The target is a helix-turn-helix domain protein, and the binder is an antibody Fv. The starting design is modelled against a site made of several helices, their adjoining loops and a bit of strand, with acidic, basic and nonpolar side chains close together.

Target sequence: MPYHFASRKELEDFIQSEVLGVAETLEILGVTYQRLSKLIESGRITPIKSFQKDKLFFRIDVEALAQELKELRKKYRPYDAE

Starting design: VH: QVQLVESGGNVVQPGRSLRLSCTASGFTFSKYGMHWVRQAPDKGLEWVAIIRYVEDRKFYADSVKGRFTISRDNSKDTLYLQMNSLRAEDTAVYYCAKGGRSGSGGYDAFVWGQGTTVTVSS VL: DIQMTQSPSTLSASVGDRVTITCRASQSVEYLLAWYQQKPGKAPKLLIYKADDLQSGVPSRFSGSGSGTEFTLTISGLQPDDFATYYCQQYAGSYTFGQGTKVEIK

Predicted complex (target, then binder):
Amino acid sequence: MPYHFASRKELEDFIQSEVLGVAETLEILGVTYQRLSKLIESGRITPIKSFQKDKLFFRIDVEALAQELKELRKKYRPYDAE
Amino acid sequence: QVQLVESGGNVVQPGRSLRLSCTASGFTFSKYGMHWVRQAPDKGLEWVAIIRYVEDRKFYADSVKGRFTISRDNSKDTLYLQMNSLRAEDTAVYYCAKGGRSGSGGYDAFVWGQGTTVTVSS
Amino acid sequence: DIQMTQSPSTLSASVGDRVTITCRASQSVEYLLAWYQQKPGKAPKLLIYKADDLQSGVPSRFSGSGSGTEFTLTISGLQPDDFATYYCQQYAGSYTFGQGTKVEIK
Repeated sequence: MPYHFASRKELEDFIQSEVLGVAETLEILGVTYQRLSKLIESGRITPIKSFQKDKLFFRIDVEALAQELKELRKKYRPYDAE
Repeated sequence: QVQLVESGGNVVQPGRSLRLSCTASGFTFSKYGMHWVRQAPDKGLEWVAIIRYVEDRKFYADSVKGRFTISRDNSKDTLYLQMNSLRAEDTAVYYCAKGGRSGSGGYDAFVWGQGTTVTVSS
Repeated sequence: DIQMTQSPSTLSASVGDRVTITCRASQSVEYLLAWYQQKPGKAPKLLIYKADDLQSGVPSRFSGSGSGTEFTLTISGLQPDDFATYYCQQYAGSYTFGQGTKVEIK
């Protein structure tokens, strides 16, 4: 699906709210960087851009993976949910 | 300006409990993971625990697992550490630390409070 | 768990010296490494994050280098204010610290 922005301001606002660095991604997923690195290697999540010392992700992709991880925790560790 | 102020440190006997508090200001507390780090007298730094801001997920160092509980109250911008079954080796200055990166100005490493002293002695 | 090993444990130096402290991780932490300075009775102060990024307000005589498992903190032209204990910390996993390096006056 193409994205359409009527102005530079709209694009800047989208980036501010919808593009995440590694630090916030770890908080939302509830994982260490080591775990995130494995999730990237396995293709469970893919950065939209990588820098030497950071990676960018769309919020929608991070939140979708967070939900998958939450469901897996319930399935395999139902008493540890929370 | 970020400020973290710890309180609740005291002198207690082994086996007793203490609760530490850390009040935060100068940032949106509910959007950051928070940590406790301790330092025994004349020793190095030891990470103790993290509580994340999404779903309050918690992780502990092996040395305190099962005895300490980290928690937060976002309505009071306050972080807690409940310390049960205290031992002599828990004697340390306990620091509250802000972690994680959020928004502009991102910091991936800790911003520290001033510390509160816990002494466990018989 | 990722072990962090600093060397040396203690270092004697004079004002003006170039000082090098190393930190080794038991497995790769990529760039997720910080350096802290601590003076007696005070909280640690962040110097370097992401292995080589200088924290705002920290003098440019401090620099970091390395990635993966080997990291270095360098102080070029040591000043009296720099006699302190220095710690590395990884934040790729369980947030472990090195054991510290005390920099003392020779």

H: and L: mark the antibody's heavy and light chains, and residues without a prefix belong to the target. Numbering runs sequentially along each chain rather than following an antibody scheme. All structures and changes in binding come from computer prediction, not from experiments. Each step edits the reference, meaning the best design so far.

## Step 1

What happens when the starting design receives H:Phe59→Ile/L:Tyr31→Asn/L:Ala92→Met?

Prediction: The variant scores far below the reference and is not carried forward. In the reference, L:Tyr31 lies against Lys53 and hydrogen-bonds to its backbone, L:Ala92 pairs backbone to backbone with Tyr33 and Gln34, and H:Phe59 grazes Gly30. The variant has no reliable pose. Asparagine may offer too little surface, or methionine may crowd a close backbone pairing, but the edits cannot be separated.

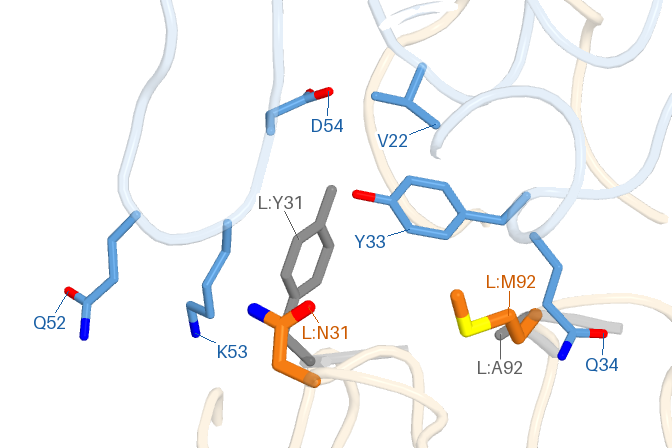
L:Ala92→Met and L:Tyr31→Asn are overlaid on the earlier pose near Tyr33, Gln34 and Lys53, with old side chains gray, new ones orange and target residues blue. These views use one predicted model apiece and draw its polar contacts as dashes; the description keeps to bonds found in a majority of the models.

## Step 2

How does L:Gly93→Ser, in CDR-L3, fare?

Prediction: It scores about level with the reference, which stays. Glycine only brushes Thr32 and Gln34, whereas serine rests against Gln34 and hydrogen-bonds to it. However, L:Ile2 loses its packing with Gln34 and L:Ala92 its packing with Tyr33, so gains and losses may cancel.

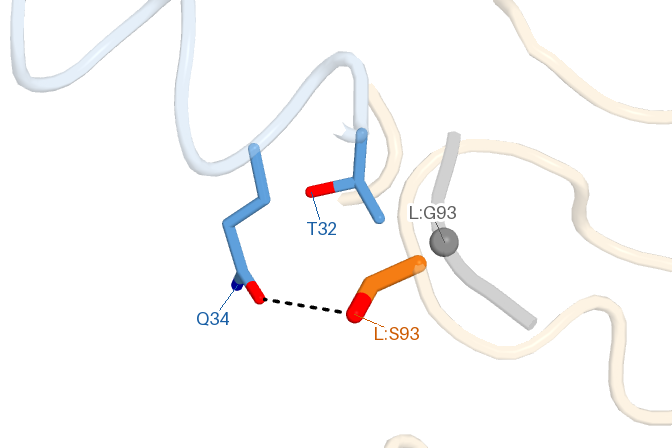
L:Gly93→Ser is shown with Thr32 and Gln34.

## Step 3

What follows from H:Gly33→Lys/H:Tyr53→Asp?

Prediction: Predicted binding is essentially unchanged, and neither edit is kept. In a different pose, H:Lys33 forms a salt bridge with Glu27, which glycine hardly reached. H:Tyr53 had packed against Glu27 and made a backbone hydrogen bond to it, but aspartate finds no lasting partner. One hold on Glu27 seems to replace another.

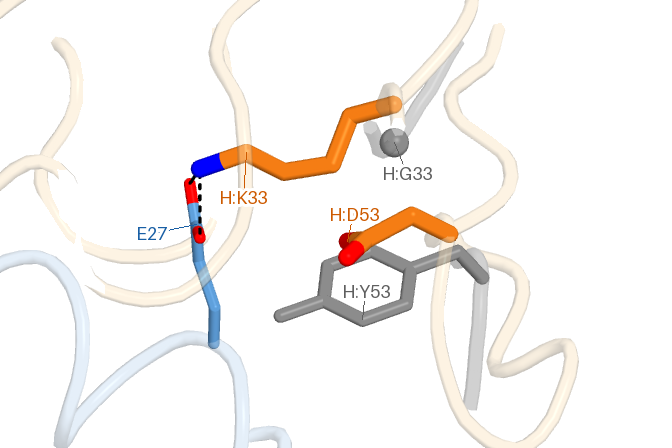
H:Tyr53→Asp and H:Gly33→Lys appear beside Glu27, with the old binder overlaid on the new pose.

## Step 4

And what about H:Gly33→Tyr/L:Asp52→Gly?

Prediction: The pair badly underperforms in silico and is dropped. No dependable pose emerges. Glycine cannot make the salt bridge that L:Asp52 had with Lys53, and a rigid ring near Glu27 may be harder to accommodate than the flexible lysine of step 3. Either edit could be responsible.

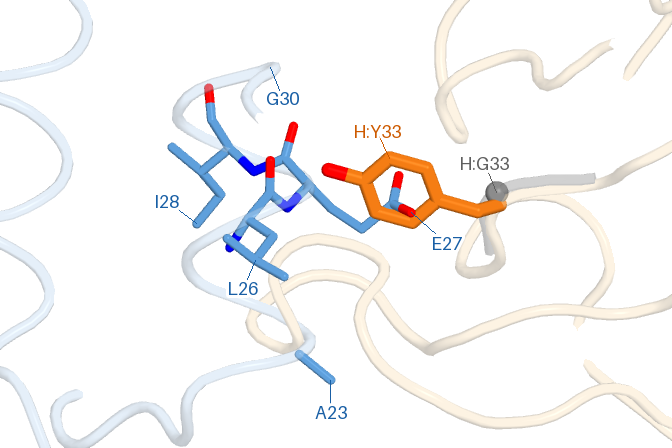
H:Gly33→Tyr is overlaid on the earlier pose near Ala23, Leu26, Glu27, Ile28 and Gly30.

## Step 5

What does H:Gly103→Ser do in CDR-H3?

Prediction: It leaves predicted binding about the same, so the reference stands. Neither glycine nor serine makes a consistent target contact in this pose, which probably explains why the added hydroxyl matters so little.

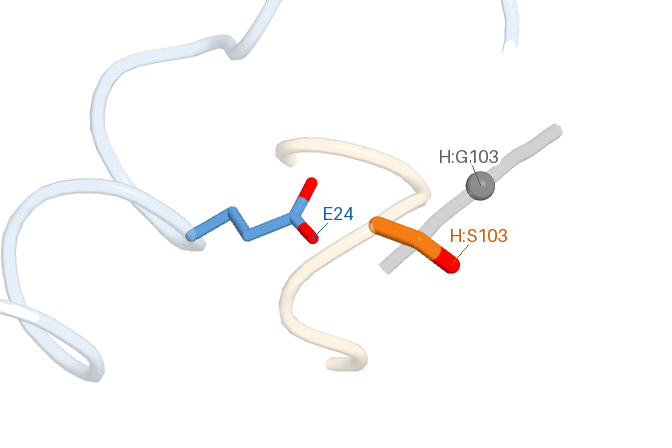
H:Gly103→Ser is shown with Glu24.

## Step 6

How does H:Tyr32→Ile/H:Glu55→Gly compare with the reference?

Prediction: This variant outperforms it in silico and becomes the new reference. Neither new residue holds a steady target contact, and the salt bridge from H:Glu55 to Lys70 disappears. The pose shifts, however. H:Arg52 gives up its salt bridge with Glu27 and its hydrogen bond to the Val31 backbone to lie against Ile28, while H:His35 now hydrogen-bonds to Glu27 and H:Ile50 packs against that glutamate. The benefit plausibly comes from this reseating, though which edit drives it is unknown.

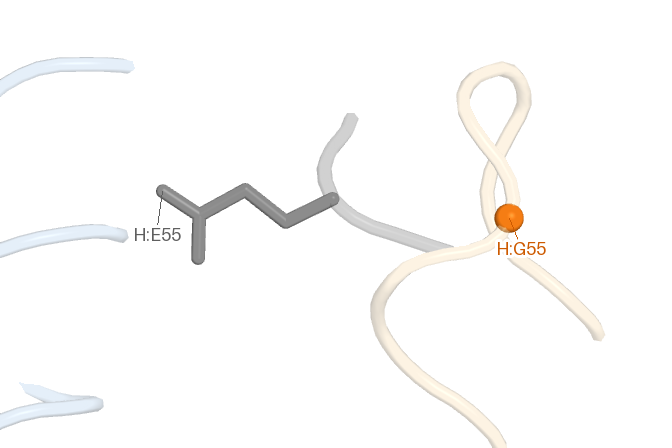
H:Glu55→Gly is shown with the old binder overlaid on the new pose and no target residue close enough to draw.

## Step 7

What is the effect of H:Arg57→Ile/L:Leu32→Val?

Prediction: The edits are predicted to diminish binding and are discarded. Isoleucine removes a positive charge from beside Arg73 and rests on Lys70, which looks helpful. But L:Leu32 packed against both Val22 and Tyr33, and the shorter valine only skims Tyr33. The H:Arg52 salt bridge to Glu63 and the H:Ser102 hydrogen bond to the Gly21 backbone also go. Lost nonpolar packing is one likely cause, although it is not tested alone.

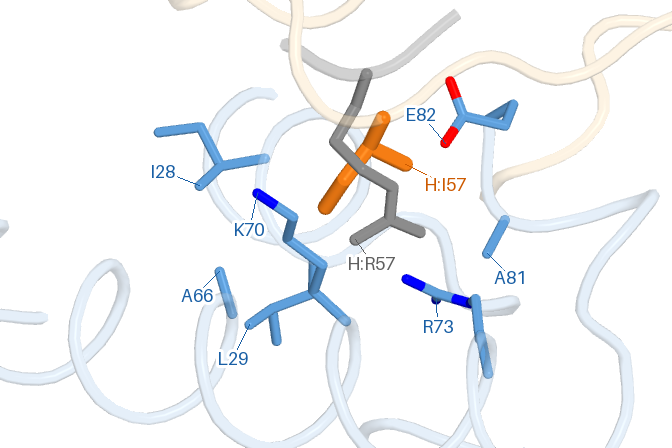
H:Arg57→Ile is shown near Ala66, Lys70 and Arg73.

## Step 8

How does the design respond to H:Arg52→Trp in CDR-H2?

Prediction: It scores much like the reference and is not adopted. Arginine packed against Ile28 and paired with Glu63. In a shifted pose, tryptophan spreads over Glu27, Gly30, Val31 and Thr32, while H:His35 and H:Ile50 let go of Glu27. The broad ring appears to make up for the lost contacts and no more.

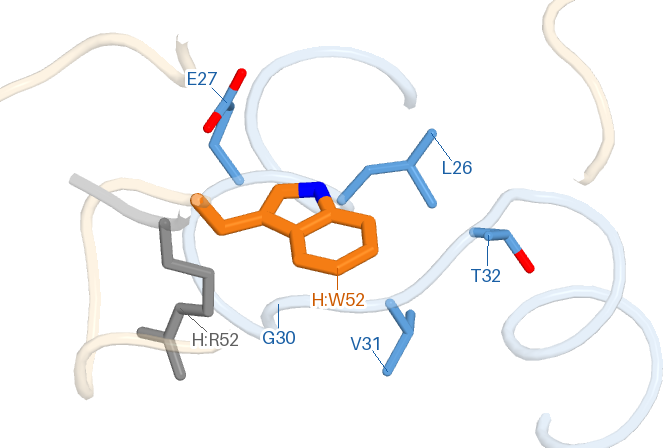
H:Arg52→Trp appears with Glu27, Gly30, Val31 and Thr32, with the old binder overlaid on the new pose.

## Step 9

What comes of H:Ser102→Tyr/L:Lys50→Gln?

Prediction: Predicted binding is sharply reduced, and the reference is retained. H:Ser102 hydrogen-bonded to the Gly21 backbone, whereas tyrosine has no stable contact. Glutamine still engages Lys53 but, being neutral, cannot replace the salt bridge from L:Lys50 to Asp54. The pose moves, and H:His35 and H:Ile50 lose Glu27. Together these losses may explain the drop.

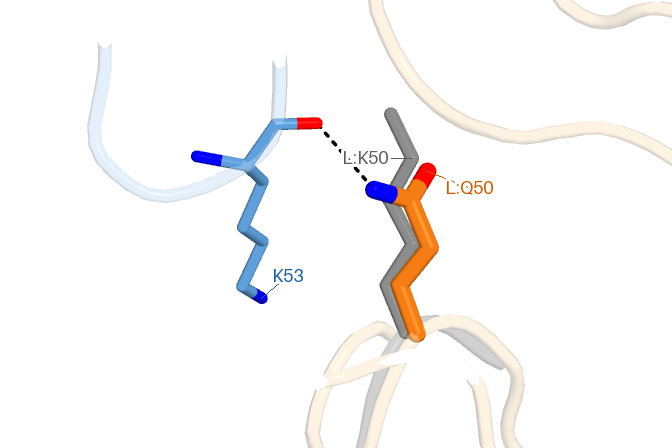
L:Lys50→Gln appears beside Lys53, with the old binder overlaid on the new pose.

## Step 10

What does H:Gly103→Ser do on the current reference?

Prediction: Again predicted binding hardly moves, and the edit is left out. Serine now packs against Gln16, which glycine only brushed, but neighboring H:Ser102 loses its hydrogen bond to Gly21. It looks like an even trade.

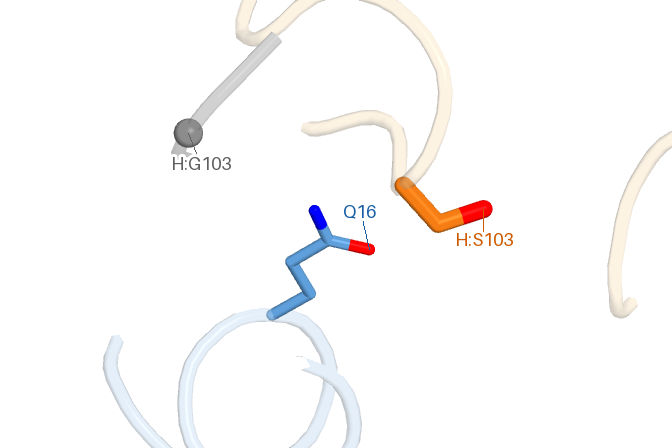
H:Gly103→Ser appears beside Gln16, with the old binder overlaid on the new pose.

## Step 11

How does H:Gly100→Arg, also in CDR-H3, turn out?

Prediction: It underperforms in silico and is set aside. Glycine sits lightly against Glu24 and Glu27, so a positive charge might seem suitable, yet arginine engages neither. The pose shifts, bringing H:Tyr107 onto Leu26 and Val31 but taking H:His35 and H:Ile50 off Glu27. There may be too little room for a long side chain here.

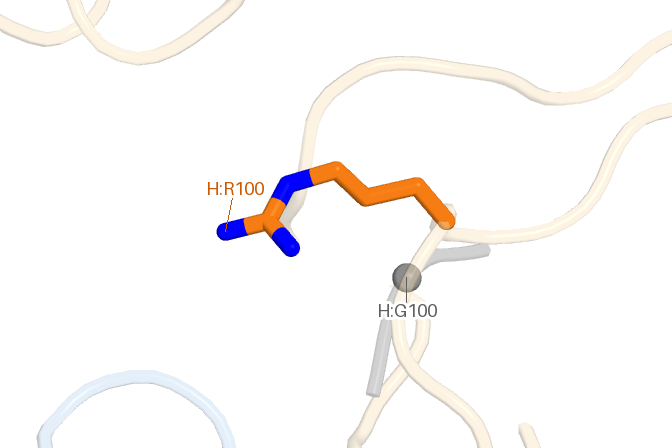
H:Gly100→Arg is shown with the old binder overlaid on the new pose and no target residue close enough to draw.

## Step 12

What results from H:Arg57→Glu/H:Gly103→Ser/L:Gly93→Ser?

Prediction: The variant scores above the reference and replaces it, carrying all three edits forward. Where H:Arg57 faced the like charge of Arg73, glutamate forms a salt bridge with that residue and also lies against Lys70. L:Ser93 settles onto Thr32, while H:Ser103 makes only glancing contact with Gln16. As the pose shifts, H:Val54 meets Ala66 and H:Lys31 takes over from H:Arg52 in pairing with Glu63. Each serine made little difference alone, so the charge reversal is the likeliest contributor, but it is never isolated.

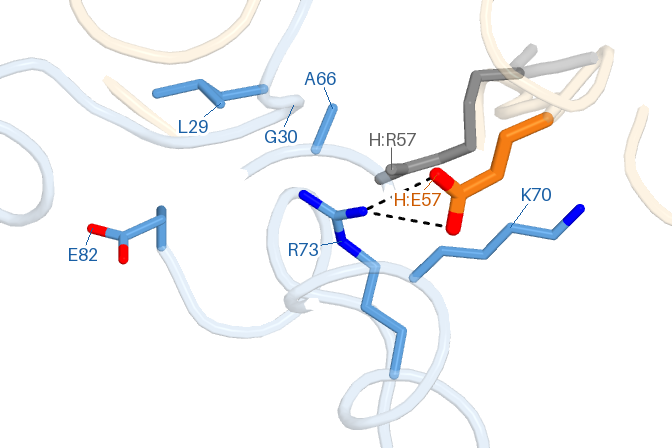
H:Arg57→Glu is shown near Ala66, Lys70 and Arg73.

## Step 13

How does H:Ile32→Asn/H:Ile50→Tyr/H:Arg101→Lys perform?

Prediction: It falls far below the reference in silico and goes no further. H:Tyr50 hydrogen-bonds to Glu27 where isoleucine had packed, and H:Asn32, like its predecessor, hardly meets the target. H:Lys101 lacks the backbone hydrogen bond that arginine made to Glu24. The altered pose also breaks the links from H:His35 to Glu27, H:Tyr53 to Arg59 and H:Lys31 to Glu63. The new hydrogen bonds apparently cannot compensate for this wider disruption.

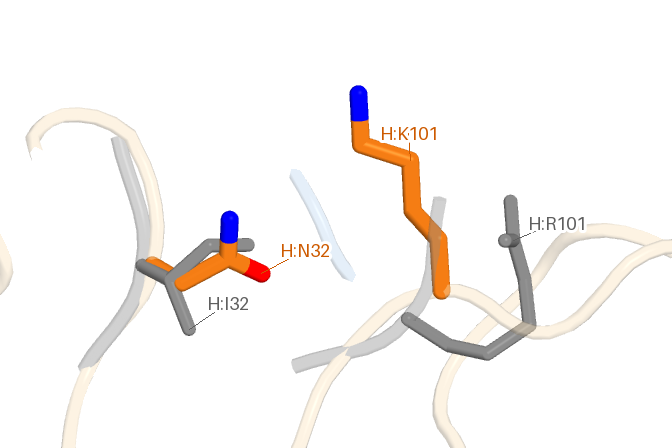
H:Arg101→Lys and H:Ile32→Asn are shown with the old binder overlaid on the new pose and no target residue close enough to draw.

## Step 14

What happens with L:Ser93→Leu?

Prediction: This single edit is predicted to diminish binding greatly, so serine stays. Serine fits against Thr32, but with leucine the complex cannot be placed with confidence. Since glycine and serine are both tolerated, the position probably needs a small residue, perhaps because adjacent L:Ala92 brings the backbone so close to the target.

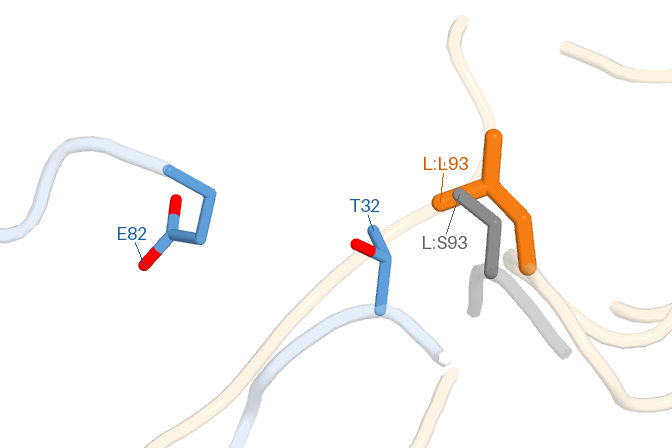
L:Ser93→Leu is shown with Thr32 and Glu82.

## Step 15

What does H:Gly99→Leu bring to CDR-H3?

Prediction: Predicted binding is improved, and this variant becomes the reference. Leucine packs against Glu27, which glycine scarcely reached, and H:His35 adds packing there too. H:Arg101 gains a salt bridge with Glu24, although the backbone hydrogen bonds from H:Gly100 to Glu27 and H:Arg101 to Glu24 are lost. Glutamate has a nonpolar stem beneath its charged tip, and leucine likely fills a gap alongside it.

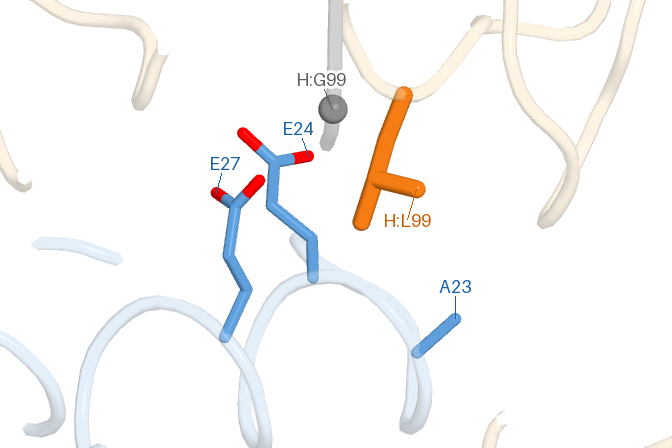
H:Gly99→Leu is shown with Ala23, Glu24 and Glu27.

## Step 16

How does L:Asp53→Trp, in CDR-L2, compare?

Prediction: It performs on a par with the reference in silico and is not kept. Aspartate formed a salt bridge with Lys53, which tryptophan only grazes, and elsewhere H:Arg52 gains a hydrogen bond to the Glu27 backbone. This salt bridge seems dispensable, possibly because L:Asp52 also pairs with Lys53.

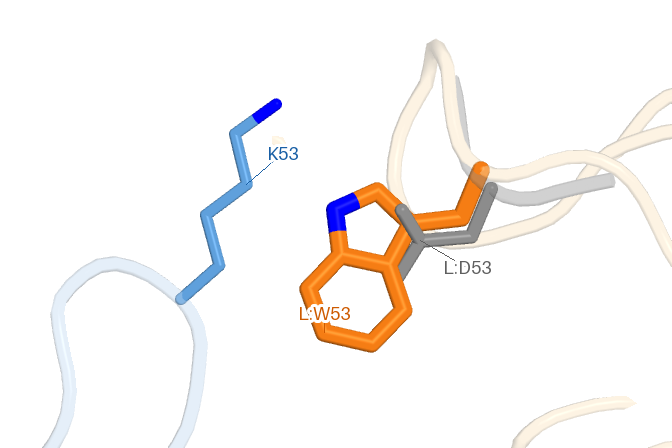
L:Asp53→Trp is shown beside Lys53.

## What this target wants from a binder

The best design is the one from step 15, combining H:Tyr32→Ile/H:Glu55→Gly/H:Arg57→Glu/H:Gly99→Leu/H:Gly103→Ser/L:Gly93→Ser. It scores far above the starting design, and its modelled interface is a confident one.

Final design: VH: QVQLVESGGNVVQPGRSLRLSCTASGFTFSKIGMHWVRQAPDKGLEWVAIIRYVGDEKFYADSVKGRFTISRDNSKDTLYLQMNSLRAEDTAVYYCAKLGRSSSGGYDAFVWGQGTTVTVSS VL: DIQMTQSPSTLSASVGDRVTITCRASQSVEYLLAWYQQKPGKAPKLLIYKADDLQSGVPSRFSGSGSGTEFTLTISGLQPDDFATYYCQQYASSYTFGQGTKVEIK

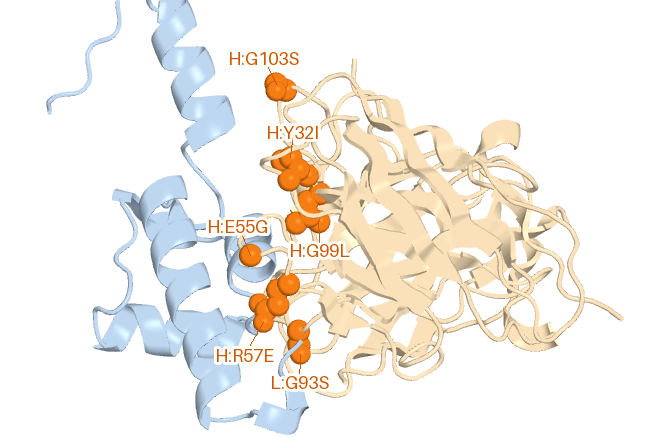
The whole final complex is shown with the target pale blue, the binder pale orange and side chains that differ from the start as orange spheres.

The predictions favor a binder that encloses Glu27, with a hydrogen bond from H:His35 and nonpolar packing from H:Ile50 and H:Leu99. Leucine at H:99 is the only gain traced to a single edit. Along the neighboring helical surface, they favor an acid at H:57 facing Lys70 and Arg73, a flexible glycine at H:55, and H:Tyr53 hydrogen-bonding to Arg59 and Glu63, with H:Arg101 supplying a positive charge for Glu24.

On the light chain, the favored designs keep leucine at L:32 against Val22 and Tyr33, an aromatic ring at L:31 and an acid at L:52 against Lys53, and lysine at L:50 opposite Asp54. These preferences are less certain, because each position changed only alongside others. Small residues suit L:92 and L:93, where the backbone approaches Tyr33, while H:52, H:103 and L:53 tolerate the substitutions tried.

The predictions argue against bulk at L:93 and arginine at H:100 and, more tentatively, against large replacements at L:92, H:50 and H:102 or a ring at H:33. They also suggest that a new contact is worth little if it costs the fit around Glu27.